# Fitting a minibinder to 2-amino-4-deoxychorismate dehydrogenase

The starting design was a 69-residue minibinder with three helices, lying across a helix and neighbouring loops of 2-amino-4-deoxychorismate dehydrogenase from a termite gut metagenome. All structures and binding changes here came from computed predictions of each variant's interface, not from measurements.

Target: MNRRNFIKVAGIAGGTLAVREGAGAIITKNMESNKSVVAINGSPNEGGNTAYALSLVGKELEKEGIAFEVIHIGNKRIRGCMACNNCVEKGQCIHTNEQEKAWVDKMKKADAIILASPVYFGGIAGTMKSFLDRIFFAYSDAFRGKIGVSLVTARRSGASVTFAGLNQYLTISQMIVPSSVYWNNIHATVKEEIADDKEGVQIMQTLGKNVAALLIKGI

Starting binder: QSQFEFYSAEEFFAQARAKKRARVQALLAGDEEYLADDDEDTLEQLRRIADDLRAGRINDVNDYDDYYN

The predicted pose of the binder on its target:
């Protein structure tokens, strides 16, 4: 018998899952939660350590049926704030292009926002800093009350300073900032050795679990 | 659908390296359908890698990966 067999789960309200050999299983992840998380990746490298760290968080979110999307901005040409103040009356930054408008729309719709940056010279990556200065100046009212999370990848030093810098955007915006088992950083000298930072891996995984718990259960 | 179809860091980075190679190869071949979802800033980054490969300045699309995270 070579008929394709798959396990099908007729989930009830409440997300009951059953797995049987010889029957198909359909897991309805997004319908179980209706919650979403958007992460901003400020690394110039789309497939680097910052993306890997975000994947550890995202796995924990997906386990709870929470939608997770990463927006990669670190290789883009992004203008910083020009101090023109047009956003005060217009409710939007006049320097926002179509791509950035789409990113902001996703951030506005998400229940949680993650700001993820590698360390560059003891601080936030330059493209990321330019983005955050402009977007949080013009749009931070739309972020009020959301869960806000900062996440740092580092080769050696600078993680604490960078983490503190990212948190400034979250705290000034009246966001809810959950913690993990330590400050949200993970280290690797060489890209493929990031998983050797076992404490860092635990921090990322615990962060994802804590965000999921707040989104699903509340406090 | 899960976007995290890997079991280890090694598998994650192998997939990332393979995706980068495929994108550079598509750029060199003029495969516009494969690259349709890539924005111009990403294509410029990939073009610089492709140019360096053609010129013999690098031997692999991933030779620049060690600079920063």
């Amino acid at each position: 018998m070579n008929r394709r067999n798959f396990i099908k789960v007729a989930g009830i309200a409440g997300g009951t899952l059953a797995v049987r050999e010889g029957a198909g299983a359909i897991i309805t992840k997004n319908m179980e939660s209706n919650k979403s998380v958007v992460a901003i990746n400020g690394s110039p490298n789309e497939g680097g350590n910052t993306a890997y760290a975000l994947s550890l968080v995202g796995k924990e979110l997906e386990k709870e049926g929470i939608a997770f999307e990463v927006i990669h901005i670190g290789n883009k040409r992004i203008r910083g704030c020009m101090a023109c103040n047009n956003c005060v009356e217009k409710g939007q930054c006049i320097h926002t292009n179509e791509q950035e408008k789409a990113w902001v729309d996703k951030m506005k719709k998400a229940d949680a926002i993650i700001l993820a940056s590698p360390v560059y010279f003891g601080g936030i990556a330059g493209t990321m800093k330019s983005f955050l200065d402009r977007i949080f100046f013009a749009y931070s009212d739309a972020f009020r009350g959301k869960i806000g999370v900062s996440l740092v990848t580092a080769r050696r030093s600078g993680a604490s300073v960078t983490f503190a810098g990212l948190n400034q955007y979250l705290t000034i915006s009246q966001m809810i900032v959950p913690s993990s088992v330590y400050w949200n950083n993970i280290h690797a000298t060489v890209k493929e050795e990031i998983a050797d930072d076992k404490e860092g891996v635990q921090i990322m995984q615990t962060l994802g679990k804590n965000v999921a718990a707040l989104l699903i259960k509340g406090i | 659908q899960s976007q995290f179809e890997f079991y280890s860091a090694e598998e994650f980075f192998a997939q990332a390296r393979a995706k980068k190679r495929a994108r550079v190869q598509a750029l060199l071949a003029g495969d516009e359908e494969y690259l349709a979802d890539d924005d111009e800033d990403t294509l410029e980054q990939l073009r610089r890698i492709a140019d360096d490969l053609r010129a013999g300045r690098i031997n692999d699309v991933n030779d620049y990966d060690d600079y920063y995270n």

Binder F4, F6, A9, F12 and F13 covered the target helix carrying Y52, S55 and K59. Helix 2 met target N75 to R77, and the C-terminal tail reached target N49 and Y120. Each mutant was made from, and compared with, the best binder so far, called the parent sequence.

## Helix 1 and the N-terminal loop

The first mutant combined F to L at position 12, R to Y at 17, D to E at 65 and Y to R at 68, and was predicted to bind far worse. It could not be placed reliably, so its contacts were unknown. Losing F12's ring against target Y52, or R17's salt bridge to target E192, may have contributed.

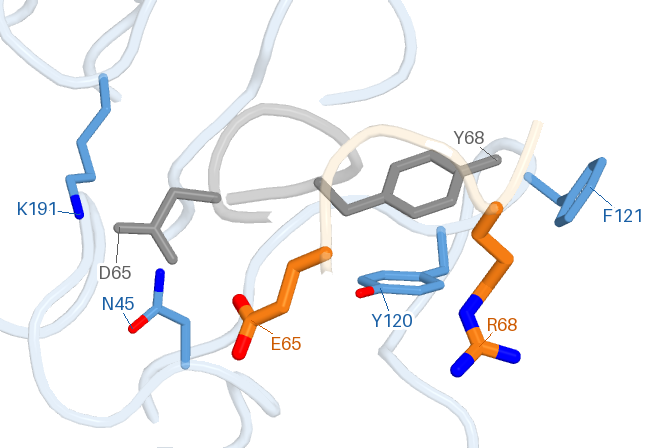
Y to R at 68 and D to E at 65, overlaid on the parent pose near target Y120 and K191, with old side chains gray, new ones orange and target residues blue. The close-ups each come from a single predicted structure, whose polar contacts are dashed; the text goes by what most predictions agree on, which may be fewer bonds.

Changing F to N at position 4, E to D at 5, F to Y at 6 and R to F at 48 gave better predicted binding, and this became the parent sequence. N4 hydrogen-bonded to target E62, which binder S2 and Q3 released. Y6 added packing against target Y52 and a hydrogen bond to S55, plausibly because tyrosine offers both a ring and a hydroxyl. Positions 5 and 48 made no lasting contact, though no mutation was isolated.

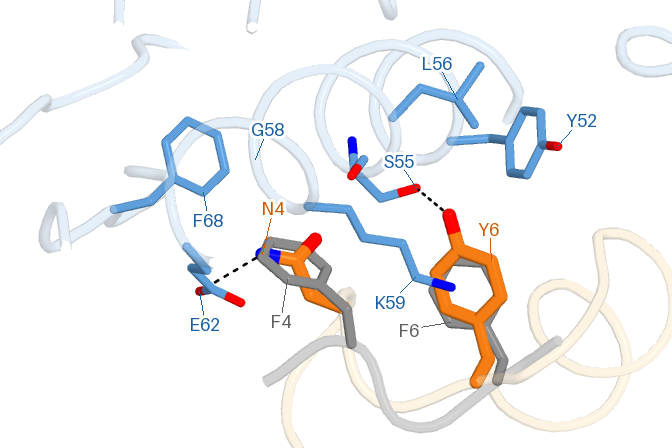
F to N at 4 and F to Y at 6, beside target Y52, S55, K59 and E62.

With Y to W at position 6, K to A at 19, E to Q at 44 and D to R at 63, the design was predicted to bind worse. W6 only grazed target K59, the salt bridge from position 19 to target E46 vanished, and the binder shifted. Tryptophan may have been too bulky here.

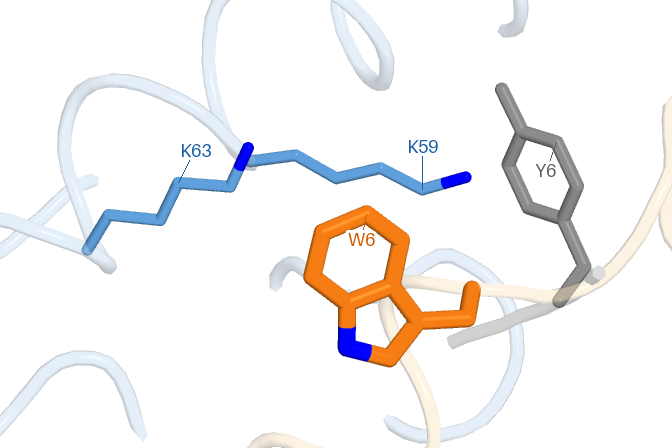
Y to W at 6 near target K59 and K63, with the parent overlaid on the new pose.

Y to H at position 7, F to H at 13 and E to Q at 44 made predicted binding worse. F13 had nestled among target G48, Y52, E192 and I194, whereas H13 turned to N49 and K191. A smaller, polar ring probably suited that patch less.

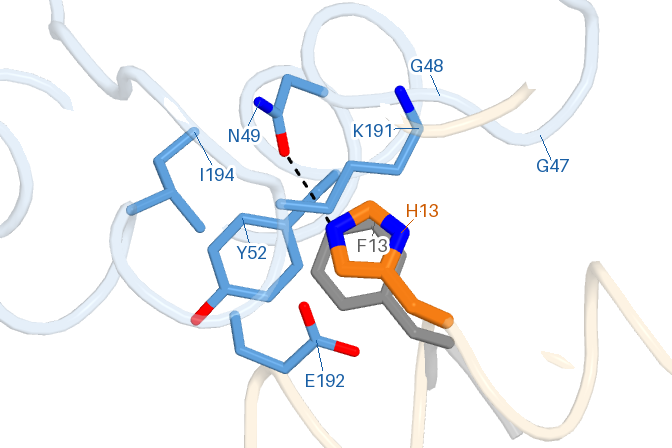
F to H at 13, among target N49, Y52, K191 and I194.

The mutant carrying F to M at position 13, R to Q at 23, N to H at 62 and Y to K at 67 was predicted to bind far worse. In a shifted pose, M13 touched only target Y52, while positions 23 and 62 lost their links to target E46 and K191.

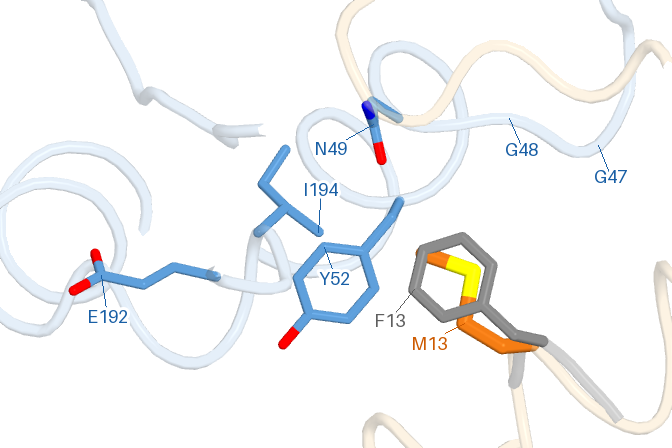
F to M at 13, with target G48, Y52, E192 and I194.

## The charged rim and the Y52 patch

R to I at position 17, R to V at 23 and E to Q at 40 led to worse predicted binding. The arginines' salt bridges to target E192 and E46 disappeared, as did binder K19's to E46, suggesting that this acidic rim favored positive partners.

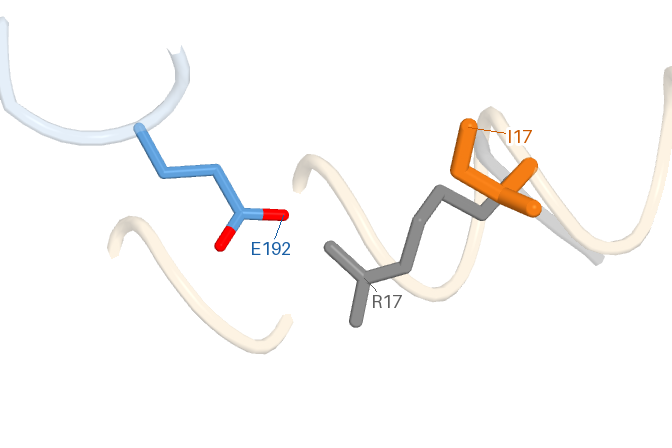
R to I at 17, beside target E192.

After F to K at position 13, R to Y at 17, N to D at 62 and N to T at 69, modelled binding was far worse. K13 left the Y52 patch for target N49 and E193, and the binder moved. T69 lacked N69's backbone hydrogen bonds to target S43, N49 and T50.

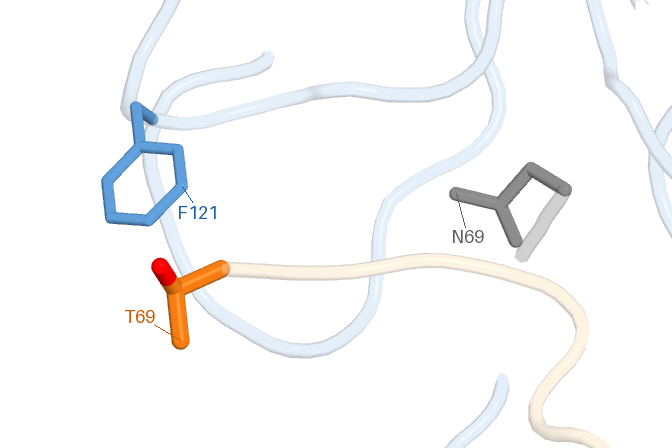
N to T at 69 near target F121, with the parent overlaid on the new pose.

A mutant with Y to E at position 6, F to A at 13, E to S at 44 and N to D at 69 was expected to bind worse. The pose changed, and D69 hydrogen-bonded to target S43, T50 and T153. That apparently could not offset removing both rings from target Y52.

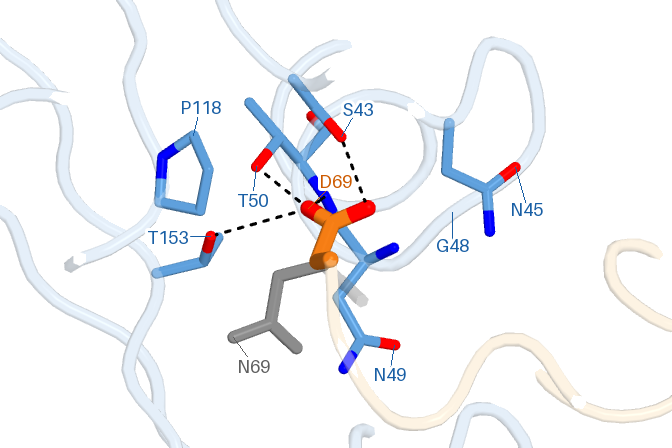
N to D at 69, among target S43, N49, T50 and T153.

Combining Y to N at position 6, A to D at 9, F to M at 12 and Q to K at 45 gave far worse predicted binding. No dependable pose emerged to explain it. Binder Y6, A9 and F12 had all touched target Y52, where an added charge could be costly to bury.

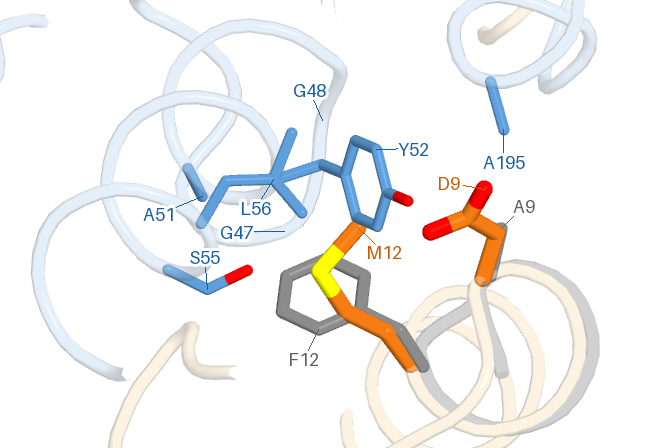
F to M at 12 and A to D at 9, overlaid on the parent pose near target A51, Y52 and S55.

N to S at position 4, F to M at 12, Q to R at 45 and D to Y at 65 produced a mutant predicted to bind far worse. Its placement was also uncertain. Like the previous mutant, it replaced both F12 and Q45, which had hydrogen-bonded to target P44 and N75, so neither alone could be blamed.

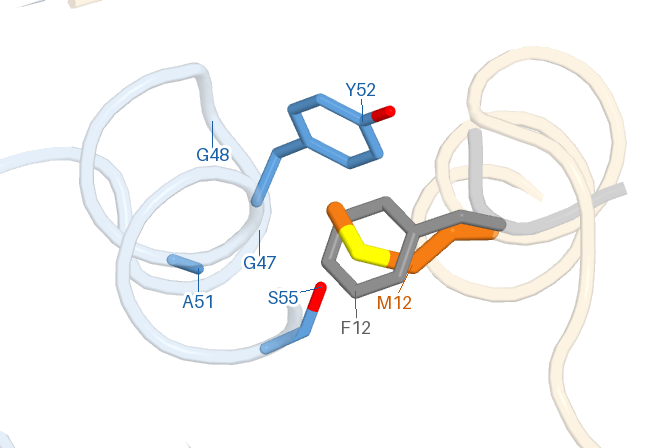
F to M at 12, beside target A51, Y52 and S55.

## The C-terminal tail

The mutant with Y to K at position 7, N to T at 62 and Y to F at 68 was predicted to bind better, and became the parent sequence. T62 kept a backbone hydrogen bond to target K191 and added one through its hydroxyl, while binder D66 engaged that lysine's backbone. F68's backbone bonded to target N45, and K7 had no stable partner. A better-seated tail was a plausible explanation, although binder N69 let go of target S43 and P118.

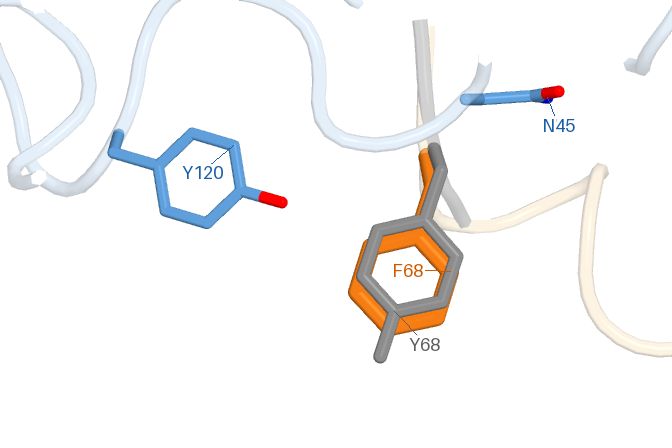
Y to F at 68, near target N45 and Y120.

N to F at position 4, T to D at 62 and N to G at 69 left predicted binding about the same, so the parent sequence stayed. As the pose shifted, F4 reached target G58 and F68, and binder S2 and Q3 regained target E62. Those gains may have balanced the tail's lost contacts with target K191.

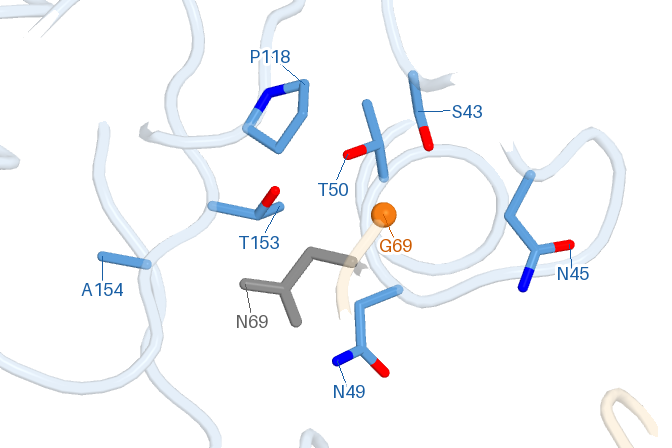
N to G at 69, among target S43, N49 and T50.

For Y to R at position 6, F to R at 13, E to L at 44 and N to G at 69, the prediction was far worse binding. Both arginines abandoned target Y52 as the binder moved, pairing with target D196 and E193. Since G69 had just been tolerated, the missing rings seemed the likelier cause.

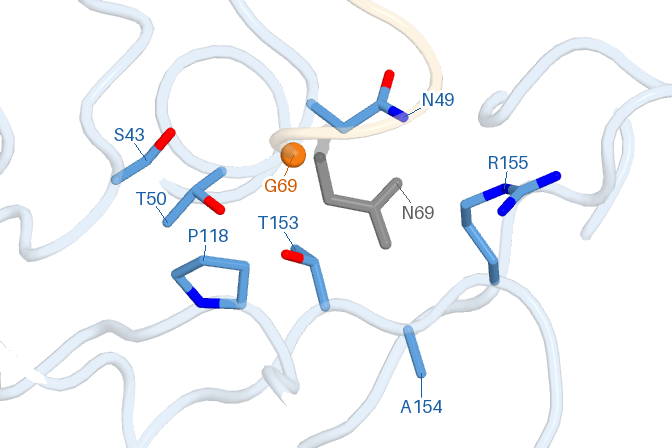
N to G at 69, with target S43, N49, T50 and R155.

With Y to E at position 6, D to E at 41, F to Y at 68 and N to H at 69, the design was expected to bind far worse. E41 retained the salt bridge to target R77, and Y68 and H69 found target R155 and Y120. However, the altered pose put E6 near target D196, where like charges probably repelled.

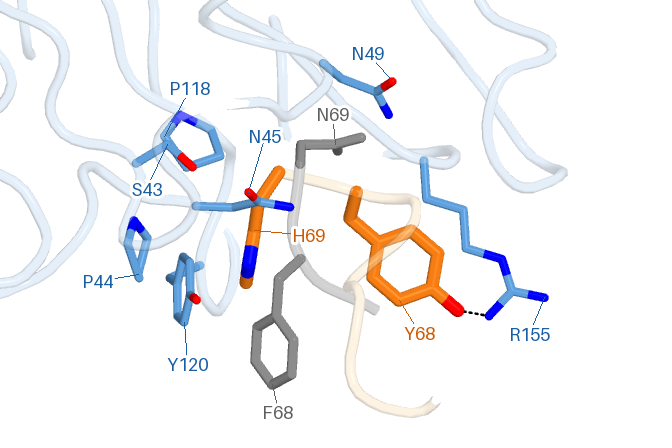
N to H at 69 and F to Y at 68, near target N49, Y120 and R155.

## Along the target helix and adjoining loops

F to Y at position 12, K to Q at 20, D to E at 39 and N to R at 69 made predicted binding far worse. Y12 still lay against target Y52 and S55, and E39 still paired with target K76. R69 lost the hydrogen bonds to target N49 and T50, perhaps being too long for that site.

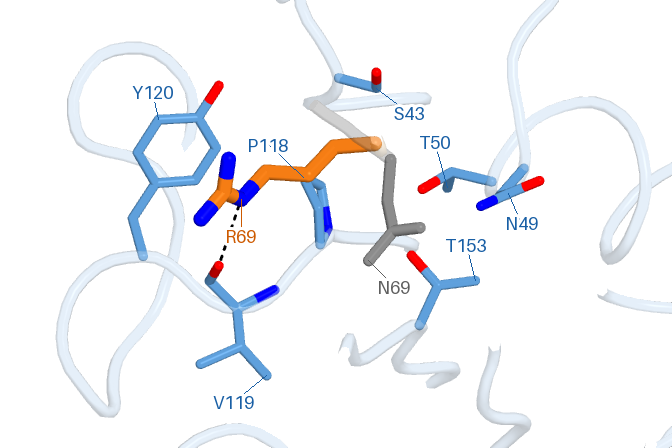
N to R at 69, among target N49, T50, P118 and Y120.

A mutant with Q to E at position 3, N to L at 4 and F to Y at 12 was predicted to bind about as well as the parent sequence, and was not kept. L4 packed along the target helix without bonding to E62, and Y12 hydrogen-bonded to target A51's backbone. Tolerance of Y12 here strengthened the suspicion of R69 in the preceding mutant.

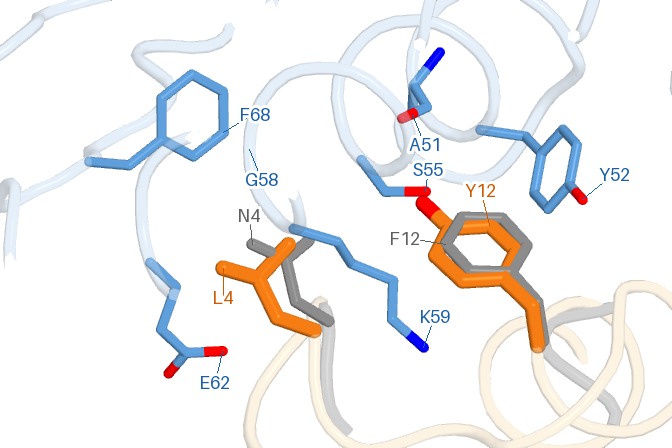
N to L at 4 and F to Y at 12, beside target A51, Y52, S55 and E62.

## The whole interface

The best design carried N4, D5, Y6, K7, F48, T62 and F68, and was predicted to bind far better than the start.

Final binder: QSQNDYKSAEEFFAQARAKKRARVQALLAGDEEYLADDDEDTLEQLRFIADDLRAGRINDVTDYDDYFN

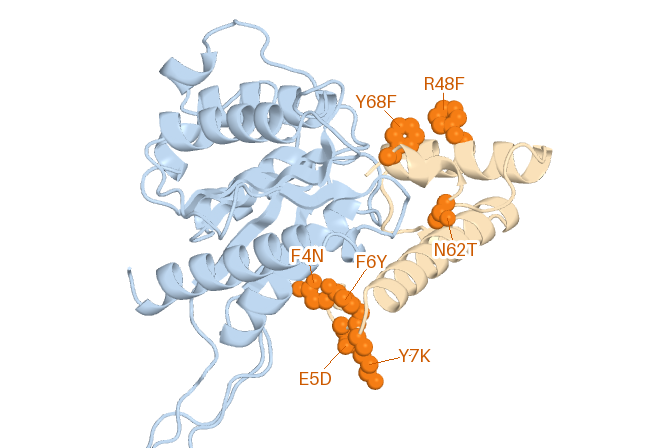
The final complex, with the target pale blue, the binder pale orange and side chains differing from the start as orange spheres.

Mutations always came in groups, so these preferences are inferences. The predictions favored aromatic cover around target Y52: tyrosine at binder position 6, phenylalanine or tyrosine at 12 and phenylalanine at 13, with a small alanine at 9. Position 4 accepted asparagine or a hydrophobic side chain.

Around that core, they favored positive residues at 17, 19 and 23 facing target E192 and E46, acids at 39 and 41 facing target K76 and R77, and glutamine at 45. The tail did best with T62 bonding to target K191, phenylalanine at 68, and asparagine or glycine at 69 with its backbone against target T50.

The changes to avoid, by these predictions, were removing a ring at 6, 12 or 13, substituting tryptophan at 6 or histidine at 13, putting charges against target Y52, stripping helix 1's salt bridges, and placing a bulky residue at 69.